The target is the RiboL-PSP-HEPN domain-containing protein from Lentisphaerota.

Target sequence: MISLRRTYKFARNRINQLRASAPPDEAFVLTMFFVEKIIRRTLLQLMIRSGMTLADAVVAMKKLKGIWAVKNAWHKYDPANRDLEAVIGKAHWDVIADSATKRNDLVHGSGNEGQRVYSQVLTPLIASLDQIRQTFTGEYKYAGWRGMKDAAGNPL

Starting minibinder sequence: VGALEFRDPKFRAAVSKFNEEAEKYEEVAGKDPEEAEKLLRQIVEQLKKIKDVAPEDSDFIEDLIFYVIELALSPSKKAFRLFASLLFRILD

Predicted starting complex, target first:
Amino acid sequence: MISLRRTYKFARNRINQLRASAPPDEAFVLTMFFVEKIIRRTLLQLMIRSGMTLADAVVAMKKLKGIWAVKNAWHKYDPANRDLEAVIGKAHWDVIADSATKRNDLVHGSGNEGQRVYSQVLTPLIASLDQIRQTFTGEYKYAGWRGMKDAAGNPL
Amino acid sequence: VGALEFRDPKFRAAVSKFNEEAEKYEEVAGKDPEEAEKLLRQIVEQLKKIKDVAPEDSDFIEDLIFYVIELALSPSKKAFRLFASLLFRILD
């Protein structure tokens, strides 16, 4: 049953479908999952380009607990030594950081906030998702989906 | 990633178990909420095992996660919250 390799276009369209047809917290969770996935996988690719083996990069990624740890580590692997906020811009980082807090509130059962809170944050979060995809494509020629390469340029 | 039949036996067994649990979930979703919840917990634990055995296969693992997101979104609010809590642990 797991025979399909899903493209980013397919996944991004799924967000649109959920936004139209599902409670906002469901669309929010999926959107935030993709944001975190794209950020973490892009950093993994940057680690490999910096000379780390895949095995070492995976170990290093496991030590980065949460999105703030990823942000704070970004400058070590960015070709221009920028942190993540400098790469994607303060406005989008603020949306992502706020969304990480709201994701934690939701999953720990402290999210007694109504669907309206998730509806309100969803539009900015989707815009941030689209922006990080564009920015990472422009800056790194890789945006955290398929097509990761090893140091020799071979598909991973 | 290479064909599944050439993978480590532990990896193949873990993926086979995941497929079995996902099929059972599809059969009971919307019919038996307690069994569906039990199966979602088992599926998420199986995803963690697959990730531990072959962490270099992150594209494949994330395809499995996306598939499980689709399984969990509709049947109940309790299933969704359980899945959401487990999903983000896999990222960490």

All structures and outcomes described here come from computed predictions, and none reflects a measured affinity.

## Variant 1

D59S+F80Y comes out behind the starting design in the prediction. In helix 3 of the binder, Asp59 forms a salt bridge with target Arg41 and lies against Arg146, while Phe80 in helix 4 rests on target Asp25, Glu26 and Val29. Serine removes a charge suited to the arginines, and tyrosine adds a hydroxyl that may be hard to accommodate. The variant cannot be placed reliably on the target, so both explanations are inferences. The starting design remains the incumbent.

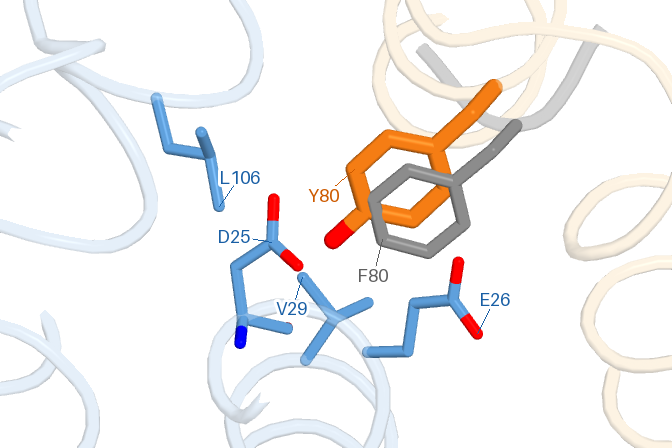
F80Y near target Asp25, Glu26, Val29 and Leu106, with the old side chain in gray, the new one in orange and target residues in blue. Throughout, dashed lines are the polar contacts of just the one model drawn; the text goes by what most predictions agree on, which may be fewer bonds.

## Variant 2

I65Y+F66R is predicted to impair binding and is dropped. Both positions lie in binder helix 3, where Ile65 touches target Phe33 and Phe66 nestles among target Arg6, Phe10, Ala11, Arg14 and Phe34. No dependable complex emerges. Arginine would bring positive charge into a partly hydrophobic site already flanked by arginines, and tyrosine may crowd Phe33.

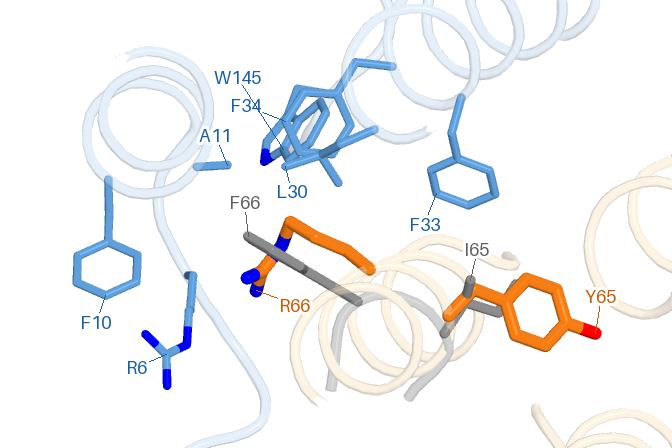
F66R and I65Y with target Arg6, Phe10, Ala11, Leu30, Phe33 and Phe34.

## Variant 3

L73M+K77G+F80E is less likely to bind, by the model, and its placement is uncertain. In the incumbent, loop residue Leu73 meets target Leu18 and Glu26, and Lys77 of helix 4 pairs with target Asp25. Glycine gives up that salt bridge, while glutamate at binder position 80 replaces an aromatic ring with negative charge beside target Asp25 and Glu26. Repulsion is a plausible cause, though the effect of the more flexible methionine cannot be separated out. None of the edits is kept.

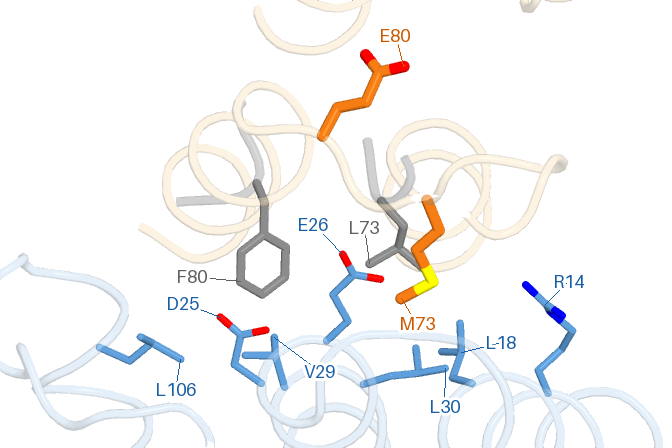
L73M and F80E with target Leu18, Asp25, Glu26 and Val29.

## Variant 4

E62D+F66V+A84V is predicted to be damaging and gives no well-defined complex. Aspartate shortens binder Glu62, which lies along target Lys37 and Arg41 and forms a salt bridge with the lysine. Valine at binder position 66 probably underfills the space held by phenylalanine, whereas at position 84 it adds bulk where alanine already touches target Val29. Which edit matters most is unresolved, and the incumbent stands.

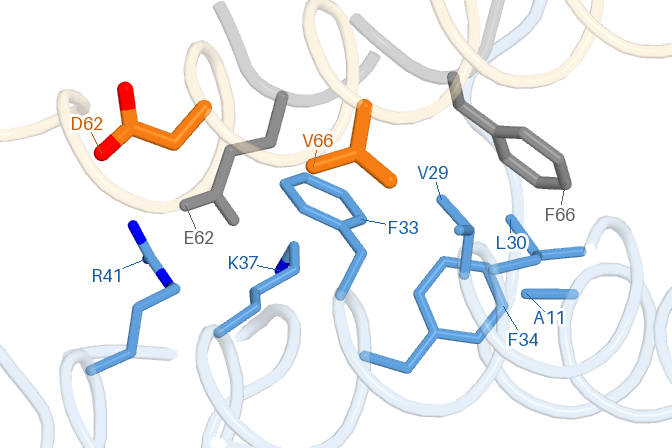
F66V and E62D, overlaid on the earlier pose, with target Ala11, Leu30, Phe33, Phe34, Lys37 and Arg41.

## Variant 5

A29K+L73I+S74G comes out far ahead in the prediction and becomes the incumbent. All of these are loop positions in the binder. Ile73 keeps the leucine's contacts with target Leu18 and Glu26. Ser74 had no stable partner, but Gly74 makes a backbone hydrogen bond to Glu26, perhaps because glycine allows backbone angles that serine disfavors. Position 29 has no persistent contact as either alanine or lysine.

The binder also settles into a somewhat altered position. Its Glu70 gains a salt bridge to target Arg6, and its Arg81 and Glu56 reach target Asp25 and Val58, respectively. Meanwhile, binder Leu87 and Phe88 leave target Phe33, and Phe88 also leaves Met32. The new hydrogen bond is an attractive explanation, but the gain belongs to the edits as a group.

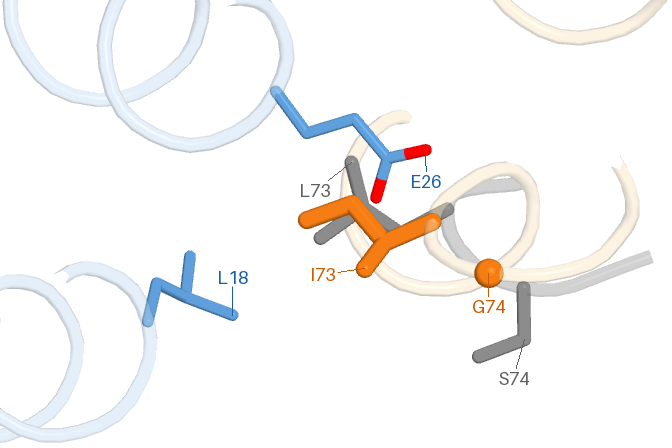
L73I and S74G with target Leu18 and Glu26.

## Variant 6

S58V+E62D is predicted to improve binding greatly, and both helix 3 edits are carried forward. Binder Ser58 only grazed target Arg41, whereas valine sits against both Arg41 and Leu44, offering a nonpolar surface to the leucine and the arginine's aliphatic stem. Binder Glu62 touched target Lys37 and Arg41 without a salt bridge in the previous incumbent, while the shorter Asp62 forms salt bridges with both.

Nearby, binder Glu56 moves from target Val58 to Leu54 and Ala55. Binder Phe66 gains contact with target Arg14, and binder Asp59 loses its bridge to Arg41. E62D also appeared in variant 4, which suggests that the setback there arose from the accompanying edits or the earlier background.

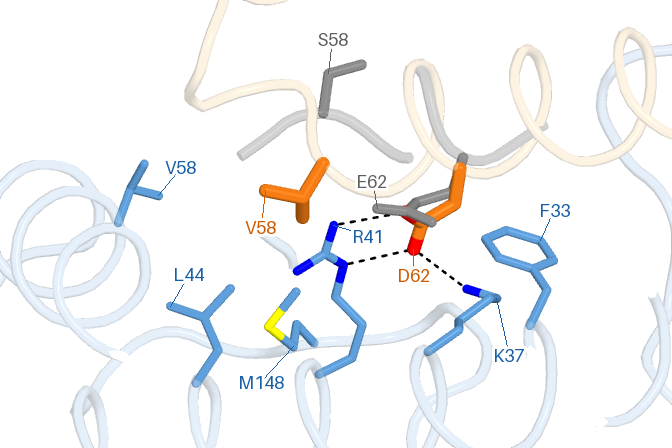
E62D and S58V with target Lys37, Arg41 and Leu44.

## Variant 7

With V58E+E70V, the design falls far behind in the prediction and has no reliable placement. Glutamate at binder position 58 might pair with target Arg41, but it sacrifices the nonpolar match with Leu44. Further along helix 3, valine cannot maintain the salt bridges from Glu70 to target Arg6 and Arg14. Either loss could account for the result, and variant 6 remains the incumbent.

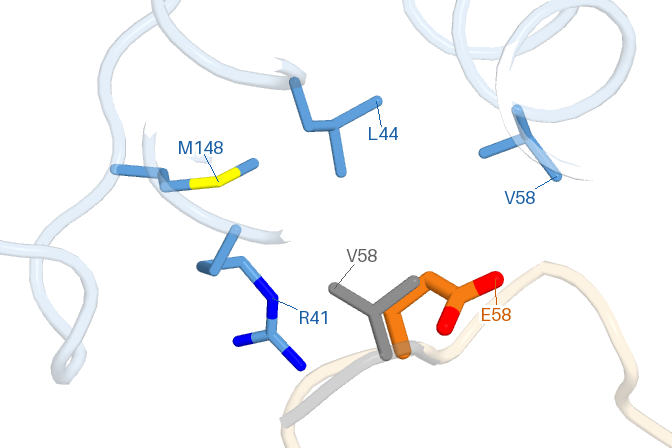
V58E with target Arg41, Leu44, Val58 and Met148.

## Variant 8

D59Q+F60W+D92S is predicted to be severely damaging and is discarded. In helix 3, Gln59 preserves the aspartate's contact with target Arg146, and Trp60 reaches target Leu4 where phenylalanine had no lasting contact. The binder's terminal residue stays peripheral, brushing target Lys65 as aspartate and Arg40, Met61 and Lys62 as serine. Binder Leu64 and Leu91 gain contacts with target Leu4 and Phe33, respectively, while binder Ala84 loses target Val107.

These contacts do not explain so large a decline. Removing negative charge near basic target residues may contribute.

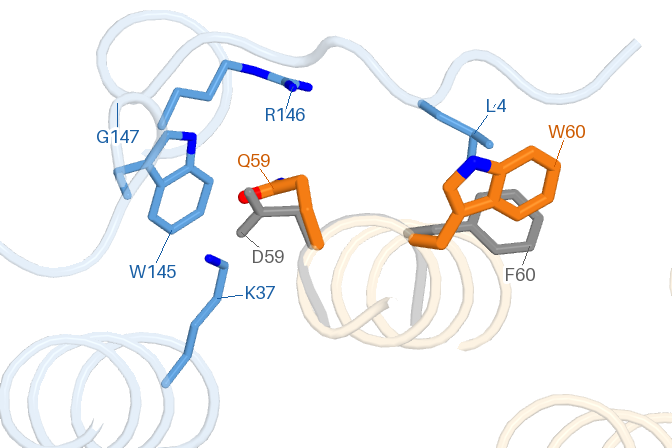
D59Q and F60W with target Leu4, Lys37, Trp145, Arg146 and Gly147.

## Variant 9

E56Q+D62Q+I69R is much less likely to bind, by the model, and no trustworthy pose is found. Gln56 neutralizes a binder loop residue that rests on target Leu54 and Ala55. In helix 3, Gln62 lacks the charge for salt bridges to target Lys37 and Arg41, and Arg69 puts a charged group where isoleucine met target Leu30 and Phe33. The latter two edits seem the more disruptive on chemical grounds. The incumbent is unchanged.

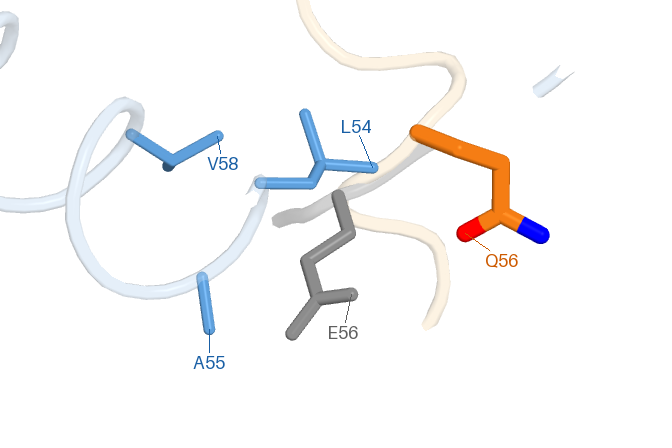
E56Q, overlaid on the earlier pose, with target Leu54, Ala55 and Val58.

## Variant 10

For R81Q+S85T, the model predicts strongly impaired binding, and neither helix 4 edit is retained. Binder Arg81 forms a salt bridge with target Asp25 and lies against Leu106, whereas glutamine holds no consistent contact. Binder Ser85 hydrogen-bonds to the backbone of target Val107, but Thr85 instead touches Glu26 as the binder moves. The hydrogen bond from binder Gly74 to target Glu26 also disappears, as does the contact of binder Phe88 with target Val107. These polar interactions may together hold helix 4 in register.

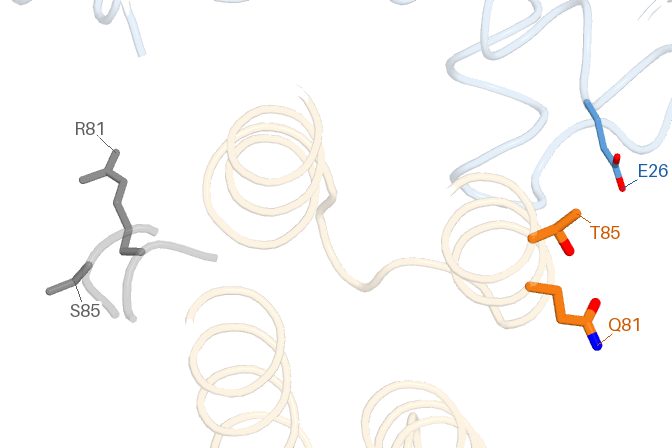
R81Q and S85T with target Glu26, the old binder overlaid on the new pose.

## Variant 11

L64V+D92Y comes out far behind in the prediction and is set aside. Binder Leu64 in helix 3 only skims target Ile2, and the terminal Asp92 only skims target Lys65. Such marginal contacts do not explain why the variant lacks a credible complex. Valine's lower helix propensity and the loss of an acidic side chain are both possible causes.

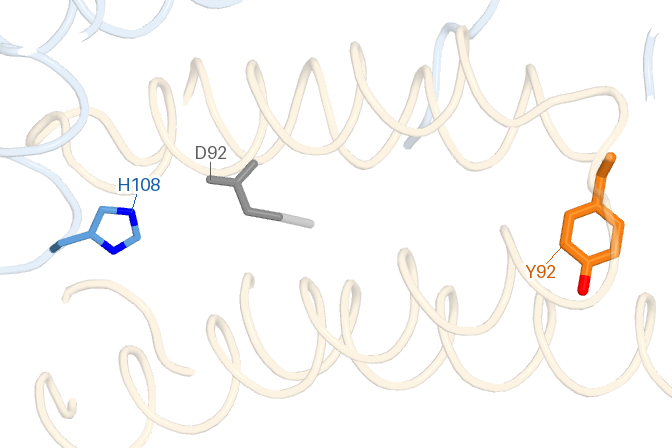
D92Y, overlaid on the earlier pose, with target His108.

## Variant 12

P75Q+L91M is predicted to be advantageous and replaces variant 6 as the incumbent. In helix 4, Leu91 had no sustained contact in that design, while the longer, more flexible Met91 lies against target Phe33 and Glu36. Loop residue Gln75 lightly touches target Glu26, where proline had no regular partner.

Binder Leu64 gains target Leu4, and binder Ala84 and Phe88 trade target Val107 for Val29 and Met32, respectively. Binder Phe66 loses contact with target Arg14. Better coverage of the hydrophobic face around target Phe33 may explain the gain, although methionine is not tested alone.

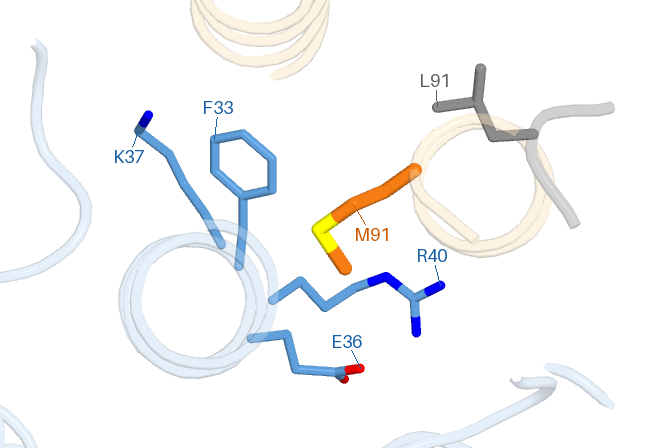
L91M with target Phe33, Glu36, Lys37 and Arg40, the old binder overlaid on the new pose.

## Variant 13

L4E+F66V is predicted to impair binding severely, leaving the incumbent in place. Binder loop position 4 has no stable target contact before or after the edit. Binder Phe66 fills the site formed by target Arg6, Ala11, Leu30 and Phe34, but Val66 keeps none of these contacts and the binder is displaced. As in variant 4, valine appears too small, though an indirect effect of L4E cannot be excluded.

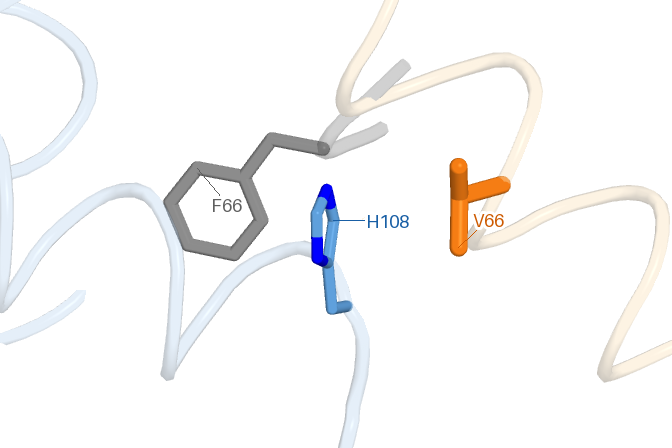
F66V with target His108, the old binder overlaid on the new pose.

## Variant 14

The model rates L4I+I69T as far less likely to bind and cannot settle on its placement. L4I is a conservative edit at a binder position without lasting target contact. Thr69 is smaller and more polar than the isoleucine that meets target Leu30 and Phe33, making it the likelier cause. Together with variant 9, this suggests that the position needs a hydrophobic side chain. Neither edit is adopted.

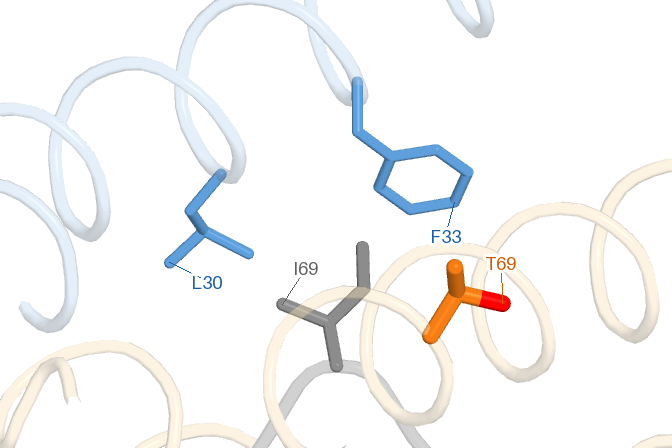
I69T, overlaid on the earlier pose, with target Leu30 and Phe33.

## Variant 15

F66E+D92N is predicted to be highly damaging and is not kept. The binder adopts a different pose, in which neither new residue stays in contact with the target. Glu66 presumably suits target Ala11, Leu30 and Phe34 poorly, despite the nearby Arg6. Asn92 removes the aspartate's unfavorable proximity to target Glu36, but also its salt bridge with Arg40.

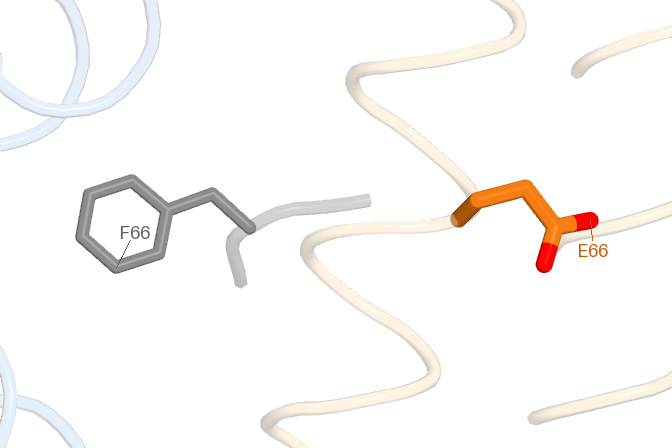
F66E, with the old binder overlaid on the new pose and no target residue close enough to be drawn.

## Final design and interface preferences

The best design is variant 12, which carries A29K+S58V+E62D+L73I+S74G+P75Q+L91M. It comes out far ahead of the start in the prediction, and its interface is modelled with confidence.

Final sequence: VGALEFRDPKFRAAVSKFNEEAEKYEEVKGKDPEEAEKLLRQIVEQLKKIKDVAPEDVDFIDDLIFYVIELAIGQSKKAFRLFASLLFRIMD

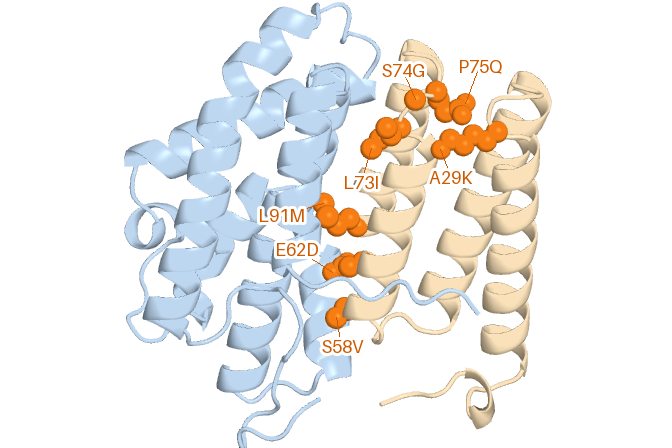
The final complex, with the target in pale blue, the binder in pale orange and side chains that differ from the start as orange spheres.

The predictions favor nonpolar side chains from binder helices 3 and 4 over the target's Val29, Leu30, Met32, Phe33 and Phe34. Binder Phe66 and Ile69 appear central, supported by Ile65, Phe80, Ala84, Phe88 and Met91. At the edges, the favored design places Val58 against target Leu44 and Ile73 against target Leu18, with the backbone of Gly74 hydrogen-bonding to target Glu26.

Around this core, the predictions favor complementary charges. Binder Asp62 pairs with target Lys37 and Arg41, Asp63 with Arg146, Glu70 with Arg14 and Asp92 with Arg40, while binder Arg81 pairs with target Asp25.

They disfavor small or charged residues at binder position 66, polar or charged residues at 69, and an acid at 80 beside the target's acidic patch. Variants that remove the charge at binder position 59, 62, 70, 81 or 92 also fare worse. Because every variant combines edits, these preferences for individual positions remain inferences.